The target is a PPC domain-containing protein from Chloroflexota.

Target sequence: MREQIIYHLFGPNDLLIDTIQKIAFDNKIKKAVVLSFIGSAKKVSLSNLKDSKDKPEKSQISLEGTFEIISMTGHIIPVTGNKIRVHMHITLAKEDGSVFGGHLDEAILYTGGYLFLKVLEEF

Starting antibody Fv, with each chain numbered sequentially: VH: EVQLVESGPGLVKPSETLSLTCTVSRFSFKDVIYTWIRQPPGKGLEWIGGIYGPLFTFYSSWAKSRVTISVDTSKNQFSLKLSSVTAADTAVYYCARLNDDRDYGDRRIDLWGQGTLVTVSS VL: DIQMTQSPSSLSASVGDRVTITCQSIKSSSDLLIGWYQQKPGKAPKLLIYEASTLQSGVPSRFSGSGSGTDFTLTISSLQPEDFATYYCAGLGWFGPLVTFGQGTKVEIK

Predicted complex (target, then binder):
């Protein structure tokens, strides 16, 4: 097995998930893991689990501000129909140090970010 | 089942602002971009722009300077404002749902309103 | 913005004919998700095919999509009376502008 680490430098105003989707398509990635992501965001959309009496739901949280991206963990995995799933969870801090996060739908980056992605080849 | 219905004035004077609202019977931000598309009489479809949640807006290059798309979640509505209209803005305006699963990158326009004709005339 | 060029602009065909419509983009398929839409006069468009080749639920199997890179094709294997309409391809992008339509192809009865 030959392992490959992809480095990608994000700029200001880049879309985080959209860019990772493009990286996956351009490099024909079927399986990968996020090694590290450091950056900042100015807009973020999260989908977090919400307990409801009759059925589980997700609530969408959209925030605008100035946020440090403390961590992002996630993976790219194959799913049915020759598709992939880009699945990322993120932790962010506000300027006062308060922390929030969850399932990442999308973010617009503030100063940018640094992604290290480890590609795992299928045998 | 989700339905989209356009509403707004059918006649707008030149140089004024075209303003349309789309009402969505079961409004949701999850995996959806709400979008506006227009079709001048006898011509093709032209994408204007869309909104993913209240904060993420996307516009065609011509629309950036003249168009604002917004959402009012309390009314299950999203809106189009197109400033400084001319006769070239006469078209049928459609609101539509762009299915957008961020995890899977799945994008398709799977639901359309019936359309509303807006005429720009003195 | 992404540019989509569709051909032919119109065609005449008989019921039972095999019809082929092509769509060409400036960018490769790695930058686009290709869809095909049908529009009848006075009606809103209807989705037929997404992701270049996946048939939308409820669409007859005589419709198929193919292609890769910059060249994409919609095929109707045996044209039916209800298929006389205008067909649009659309490129749904990963960045910036999300959607660009081709110019359309009118399919008329011969």
């Amino acid at each position: 097995m030959r392992e490959q680490i992809i480095y990608h430098l994000f700029g200001p105003n880049d879309l985080l998930i959209d860019t990772i989707q493009k990286i996956a398509f351009d490099n024909k990635i079927k399986k990968a893991v996020v090694l590290s992501f450091i950056g900042s965001a100015k807009k973020v959309s999260l989908s977090n689990l919400k307990d409801s009496k009759d059925k589980p739901e997700k609530s969408q949280i959209s925030l605008e501000g100035t946020f440090e991206i403390i961590s992002m963990t996630g993976h790219i995995i194959p799913v049915t129909g020759n598709k992939i799933r880009v699945h990322m969870h993120i932790t962010l801090a506000k300027e006062d140090g308060s922390v929030f996060g969850g399932h990442l739908d999308e973010a617009i980056l503030y100063t940018g970010g640094y992604l290290f992605l480890k590609v795992l080849e299928e045998f | 089942e989700v339905q989209l219905v356009e509403s707004g004035p059918g006649l707008v004077k030149p140089s004024e602002t075209l303003s349309l609202t789309c009402t969505v019977s079961r409004f949701s931000f999850k995996d959806v971009i709400y979008t506006w598309i227009r079709q001048p009489p006898g011509k093709g479809l032209e994408w204007i722009g869309g909104i993913y949640g209240p904060l993420f807006t996307f516009y065609s290059s011509w629309a950036k300077s003249r168009v604002t798309i917004s959402v009012d979640t309390s009314k299950n509505q999203f809106s189009l404002k197109l400033s400084s209209v001319t006769a070239a803005d006469t078209a049928v305006y459609y609101c539509a749902r762009l299915n957008d699963d961020r995890d899977y990158g799945d994008r398709r326009i799977d639901l359309w309103g019936q359309g509303t004709l807006v005429t720009v005339s003195s | 913005d992404i540019q989509m060029t569709q051909s032919p602009s119109s065609l005449s065909a008989s019921v039972g004919d095999r019809v082929t419509i092509t769509c060409q983009s400036i960018k490769s398929s790695s930058d686009l998700l290709i869809g095909w839409y049908q529009q009848k006069p006075g009606k809103a468009p209807k989705l037929l095919i997404y992701e270049a080749s996946t048939l939308q639920s409820g669409v007859p199997s005589r419709f198929s999509g193919s292609g890769s890179g910059t060249d994409f094709t919609l095929t109707i294997s045996s044209l039916q009376p209800e298929d006389f309409a205008t067909y649009y391809c659309a490129g749904l992008g990963w960045f910036g502008p999300l959607v660009t339509f081709g110019q359309g192809t009118k399919v008329e009865i011969k």

All structures and effects described here are computed, and none has been confirmed by experiment.

Round 1 changes heavy-chain proline 54 to lysine, heavy-chain leucine 55 to isoleucine and light-chain proline 97 to arginine. This binder should bind more avidly than the starting design. In CDR-H2, Pro54 rested against target Ser62, whereas the longer, polar Lys54 hydrogen-bonds to target Gln60. Ile55 keeps the backbone hydrogen bond to target Lys43, and Arg97 finds no steady partner. The new bond may help, though the three effects cannot be separated. This design becomes the parent sequence.

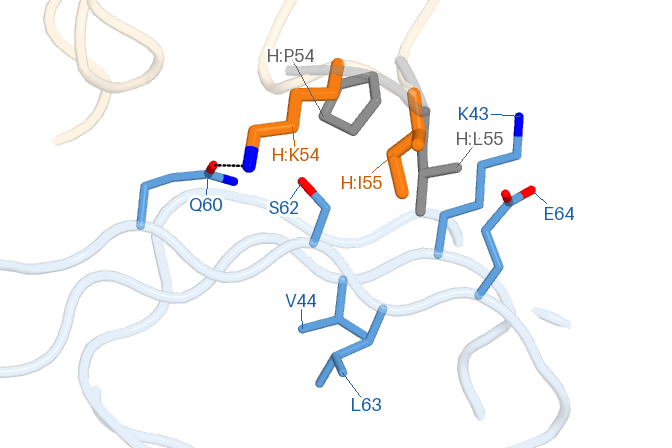
Heavy-chain proline 54 to lysine and leucine 55 to isoleucine near target Lys43, Gln60 and Ser62, with old side chains gray, new ones orange and target residues blue. Dashes in these pictures mark polar contacts in a single prediction; only those that persist from model to model count as bonds in the text.

Round 2 changes heavy-chain tyrosine 52 to phenylalanine, heavy-chain phenylalanine 56 to leucine and light-chain serine 29 to asparagine. With these present, the binder's predicted grip stays about the same. Phe52 still lies against target Asp105, suggesting that the hydroxyl is dispensable. Leu56 covers less of the target's strands but retains Lys43, Glu106 and Ile108, while Asn29, like serine, only grazes target Phe25. The parent sequence is kept.

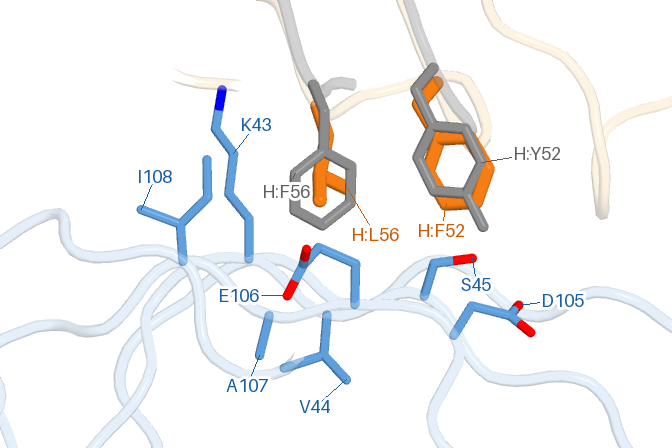
Heavy-chain tyrosine 52 to phenylalanine and phenylalanine 56 to leucine near target Lys43, Asp105, Glu106 and Ile108.

Round 3 changes heavy-chain arginine 102 to glycine, heavy-chain glycine 105 to glutamate and light-chain phenylalanine 95 to histidine. Relative to the parent sequence, predicted binding deteriorates sharply. Arg102, in CDR-H3, had formed a salt bridge with target Glu106, which glycine cannot do. The variant cannot be placed reliably on the target, so its contacts are unknown, and it is dropped.

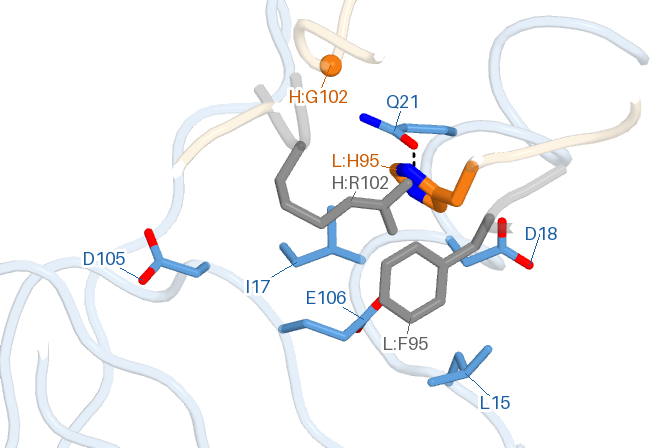
Heavy-chain arginine 102 to glycine and light-chain phenylalanine 95 to histidine, with target Asp18, Gln21 and Glu106.

Round 4 changes only heavy-chain tyrosine 104 to glycine, and the takeaway is that modelled binding improves. The tyrosine lay against target Val79 and Arg85, while glycine hardly reaches the surface. Neighboring Gly105 gains a backbone hydrogen bond to target Lys83, although heavy-chain Arg102 loses its bridge to Glu106 and Asp103 its backbone bond to Val86. Removing the ring may let CDR-H3 settle with less strain. Gly104 joins the parent sequence.

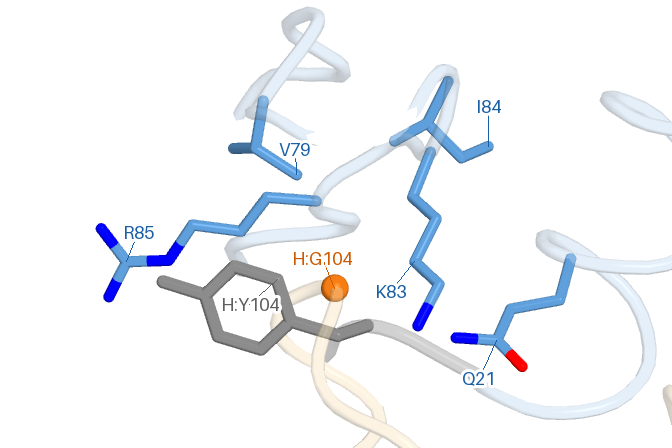
Heavy-chain tyrosine 104 to glycine near target Val79, Lys83 and Arg85.

Round 5 changes heavy-chain phenylalanine 29 to serine and light-chain glutamate 51 to glycine. The predicted effect on binding is strongly negative. Ser29 still touches target Gln60, but Gly51 gives up the CDR-L2 salt bridge to target Lys83, and heavy-chain Lys30 loses its bridge to target Asp105. Lost charge pairing is a plausible cause, as is weaker support for CDR-H1 without its ring. Neither substitution is kept.

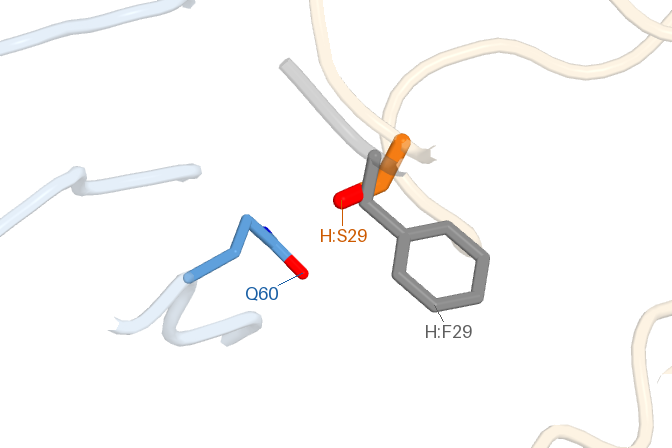
Heavy-chain phenylalanine 29 to serine beside target Gln60.

Round 6 changes heavy-chain glycine 53 to tryptophan, light-chain glycine 93 to tyrosine and light-chain tryptophan 94 to arginine. The modelled complex seems more tightly bound. Trp53 preserves the backbone hydrogen bond to target Ser62 and spreads over Ser45, Gln60 and Asp105, apparently filling room that glycine left empty. In CDR-L3, Arg94 lies against target Phe25, which tryptophan only brushed, and Arg97 now pairs with target Asp18. Tyr93 makes no lasting contact. All three substitutions enter the parent sequence.

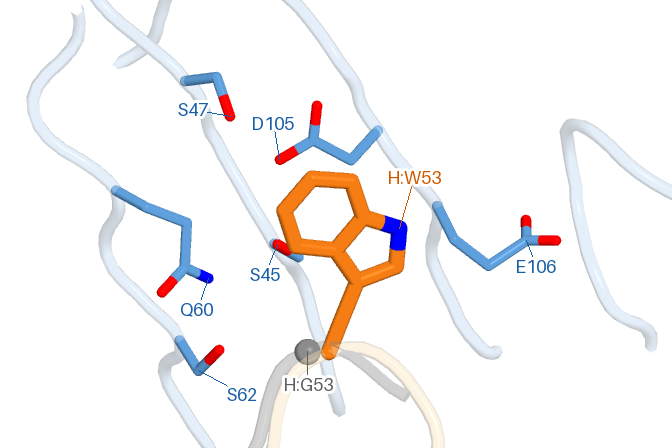
Heavy-chain glycine 53 to tryptophan near target Ser45, Gln60, Ser62 and Asp105.

Round 7 changes heavy-chain isoleucine 55 to phenylalanine, heavy-chain arginine 102 to lysine and light-chain phenylalanine 95 to tyrosine. This binder should bind far less avidly than the parent sequence. Phe55 loses target Glu64, and Tyr95 loses Asp18. Lys102 keeps the positive charge but not arginine's contacts with target Ile17, Asp105 and Glu106, suggesting that the broad guanidinium group offers more than charge. The variant is set aside.

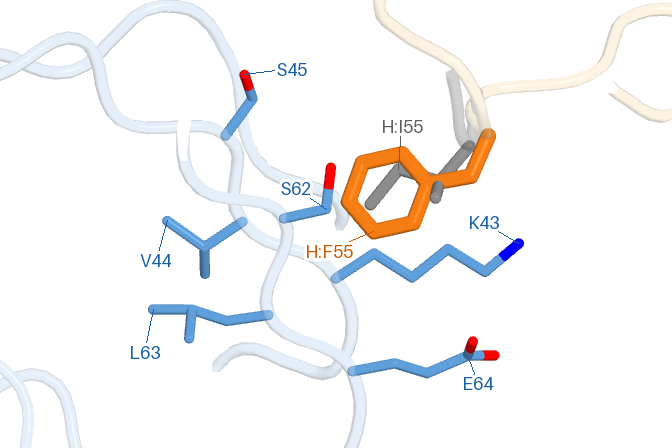
Heavy-chain isoleucine 55 to phenylalanine near target Lys43, Ser62 and Glu64.

Round 8 changes heavy-chain arginine 102 to glutamate, heavy-chain aspartate 103 to glutamate and light-chain arginine 94 to glycine. With these in place, the binder's hold is expected to loosen greatly. The salt bridges from position 102 to target Glu106 and from 103 to target Arg85 both vanish. Gly94 no longer reaches target Phe25, and light-chain Gly96 loses its backbone hydrogen bond to Asp18. Reversing a charge beside target acids probably contributes. Nothing is carried forward.

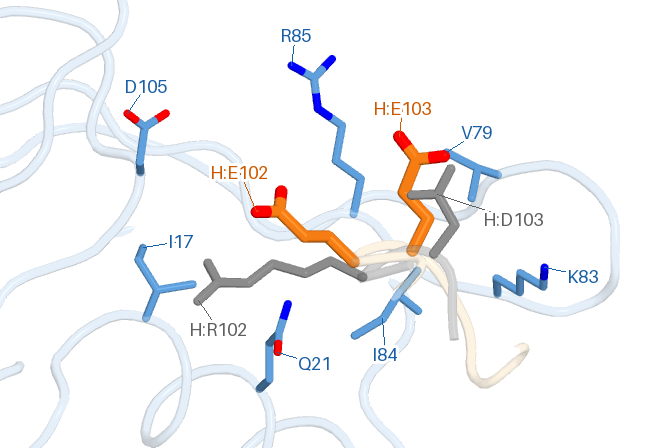
Heavy-chain arginine 102 to glutamate and aspartate 103 to glutamate, with target Gln21, Val79, Arg85 and Asp105.

Round 9 changes heavy-chain isoleucine 55 to valine, heavy-chain arginine 102 to glutamine and light-chain phenylalanine 95 to isoleucine. Against the parent sequence, computed binding deteriorates steeply. The shorter Val55 stops packing against target Lys43 and Glu64, and neutral Gln102 makes only a backbone hydrogen bond with Gln21. Ile95 misses Gln21 and Phe25, both of which the flat ring covered on the target's helix. Any of these losses could matter, and the parent sequence stands.

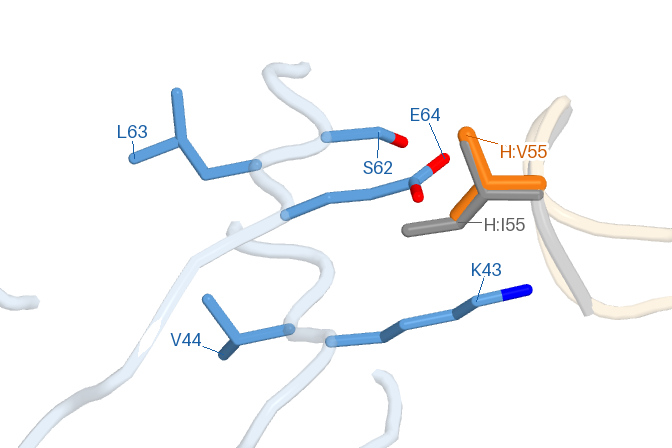
Heavy-chain isoleucine 55 to valine near target Lys43, Ser62 and Glu64.

Round 10 changes heavy-chain phenylalanine 56 to histidine, heavy-chain glycine 104 to threonine and light-chain serine 30 to isoleucine. The upshot is a large drop in predicted binding. His56 touches only target Leu15 and Ile108, and CDR-H2 loses its backbone hydrogen bonds to Lys43 and Ser62. Ile30 gains packing against target Phe25, while Thr104 remains at the margin. Since leucine was tolerated in round 2, position 56 may need hydrophobicity more than a ring. These substitutions are discarded.

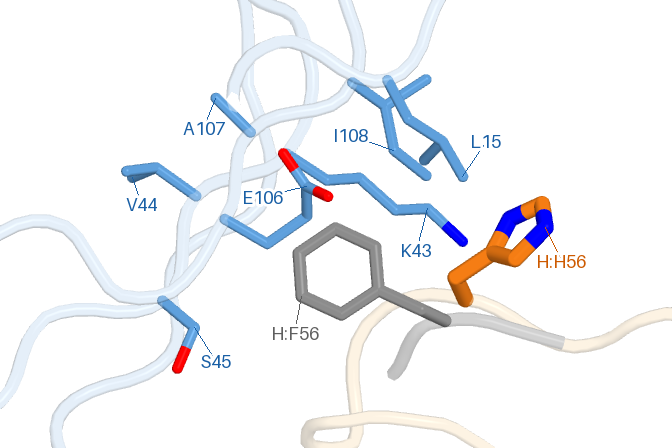
Heavy-chain phenylalanine 56 to histidine near target Leu15, Lys43, Glu106 and Ile108.

Round 11 changes light-chain arginine 94 to aspartate and phenylalanine 95 to leucine. The computed effect on binding is heavily negative. Asp94 forms a salt bridge with target Lys22 but also sits near the like-charged Asp18. Neither new residue packs against target Phe25, and Gly96 loses its bond to Asp18. One new charge pair apparently cannot make up for the poorer fit, and the parent sequence remains.

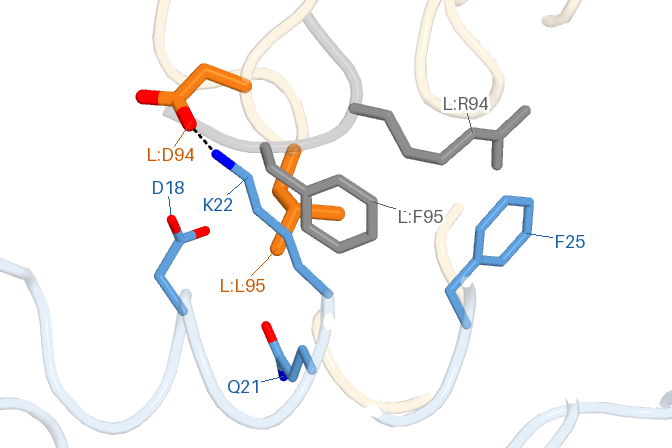
Light-chain arginine 94 to aspartate and phenylalanine 95 to leucine near target Asp18, Gln21, Lys22 and Phe25.

Round 12 changes light-chain leucine 92 to phenylalanine. The predicted complex seems about as tightly bound as before. Neither side chain has a steady contact with the target, so the added bulk presumably has nothing there to engage. Leu92 stays.

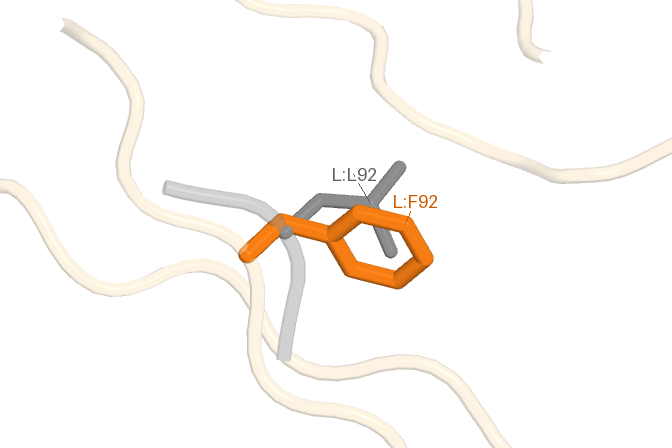
Light-chain leucine 92 to phenylalanine, with no target residue near enough to draw.

Round 13 changes heavy-chain isoleucine 55 to leucine, heavy-chain aspartate 103 to glycine and light-chain arginine 94 to glutamine. This binder should bind much less avidly than the parent sequence. Leu55 loses the backbone hydrogen bond to target Lys43, Gly103 cannot pair with Arg85, and Gln94 leaves Phe25. Light-chain Gly96 again lets go of Asp18. With three loops disturbed, no single cause stands out, and the variant is dropped.

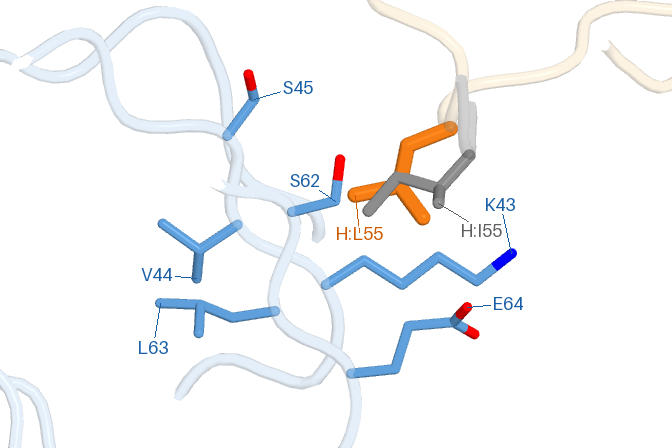
Heavy-chain isoleucine 55 to leucine near target Lys43, Val44, Ser62 and Glu64.

Round 14 changes heavy-chain tryptophan 53 to tyrosine and light-chain alanine 52 to aspartate. Given both, the binder's hold is predicted to tighten. Tyr53 covers the same target residues as tryptophan and adds a hydrogen bond to Asp105, a natural partner for its hydroxyl. Target Glu106 now pairs with light-chain Arg97 in place of heavy-chain Arg102. Asp52 has no stable contact, so tyrosine is the likelier contributor, though it is not tested alone. Both join the parent sequence.

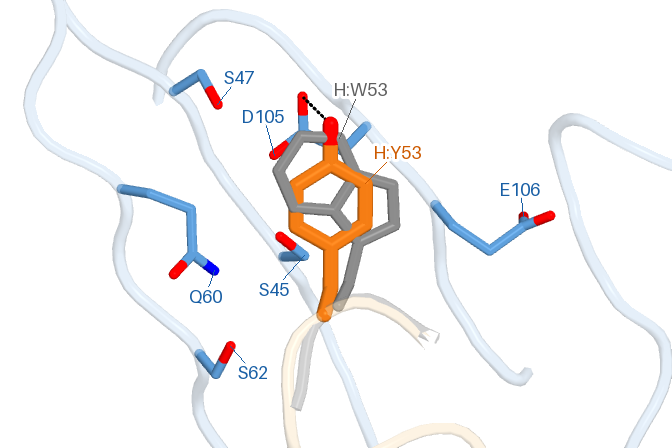
Heavy-chain tryptophan 53 to tyrosine near target Ser45, Gln60, Ser62 and Asp105.

Round 15 changes heavy-chain isoleucine 55 to leucine and light-chain arginine 94 to glutamate. Compared with the parent sequence, modelled binding deteriorates severely. Leu55 keeps isoleucine's contacts, although its neighbors lose hydrogen bonds to target Ser62 and Gln60. Glu94 fails to engage Phe25, and the bond from Gly96 to Asp18 breaks, as with every replacement of Arg94. The arginine may therefore help position CDR-L3. Neither substitution is adopted.

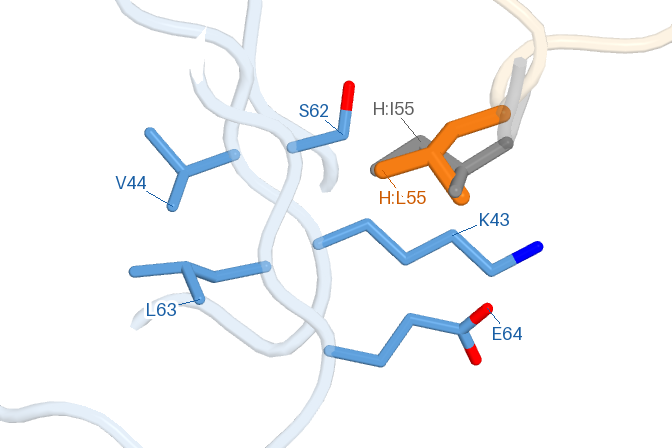
Heavy-chain isoleucine 55 to leucine, with target Lys43, Ser62, Leu63 and Glu64.

Round 16 changes light-chain serine 29 to phenylalanine, and the result is that predicted binding deteriorates. Neither residue touches the target consistently. Elsewhere, light-chain Arg97 loses its bridge to Glu106, while heavy-chain Arg102 gains one to Glu106 and light-chain Asp31 one to Lys22. These shifts do not clearly explain the decline. Ser29 is retained.

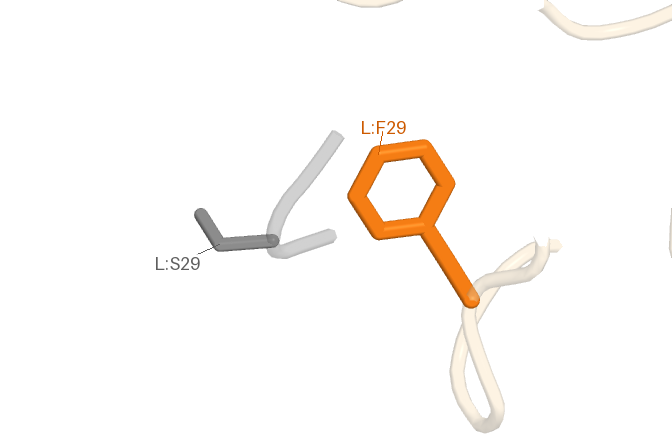
Light-chain serine 29 to phenylalanine, with the old binder laid onto the new pose and no target residue close enough to draw.

Round 17 changes heavy-chain aspartate 103 to tyrosine. The expected effect on binding is negative. Both residues lie against target Arg85, but tyrosine lacks the complementary charge. That may explain the loss, which comes despite new salt bridges elsewhere to target Lys83 and Lys22. Asp103 is kept.

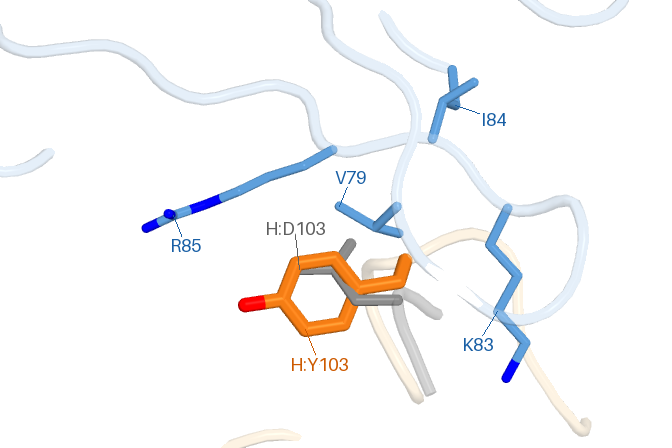
Heavy-chain aspartate 103 to tyrosine near target Val79, Lys83 and Arg85.

The best design is that of round 14, predicted to bind far better than the start, with a confidently modelled interface. It carries heavy-chain Tyr53, Lys54, Ile55 and Gly104, and light-chain Asp52, Tyr93, Arg94 and Arg97.

Final sequence: VH: EVQLVESGPGLVKPSETLSLTCTVSRFSFKDVIYTWIRQPPGKGLEWIGGIYYKIFTFYSSWAKSRVTISVDTSKNQFSLKLSSVTAADTAVYYCARLNDDRDGGDRRIDLWGQGTLVTVSS VL: DIQMTQSPSSLSASVGDRVTITCQSIKSSSDLLIGWYQQKPGKAPKLLIYEDSTLQSGVPSRFSGSGSGTDFTLTISSLQPEDFATYYCAGLYRFGRLVTFGQGTKVEIK

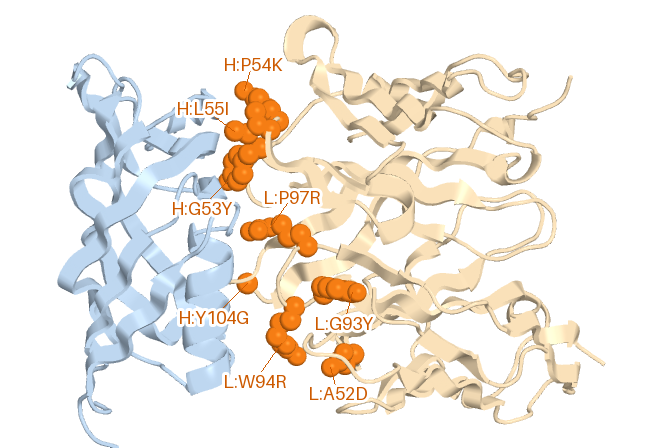
The whole final complex, with the target pale blue, the binder pale orange and side chains that differ from the start as orange spheres.

Against the target's strands, the predictions favor a close-fitting CDR-H2: a hydrogen-bonding aromatic at heavy-chain 53 for Asp105, lysine at 54 for Gln60, isoleucine at 55 beside Lys43 and Glu64, and a large hydrophobic residue at 56 over Ile108. Against the helix, they favor light-chain Arg94 and Phe95 on Phe25, with the Gly96 backbone bonded to Asp18. They also favor matched charges, with heavy-chain Arg102 and light-chain Arg97 facing target Asp18 and Glu106, heavy-chain Asp103 beside Arg85, and light-chain Glu51 paired with Lys83.

Single substitutions argue against tyrosine at heavy-chain 103 or 104 and phenylalanine at light-chain 29. The predictions also discourage replacing heavy-chain Arg102 or light-chain Arg94 and Phe95, even with similar residues, although those replacements were only ever tried alongside other changes.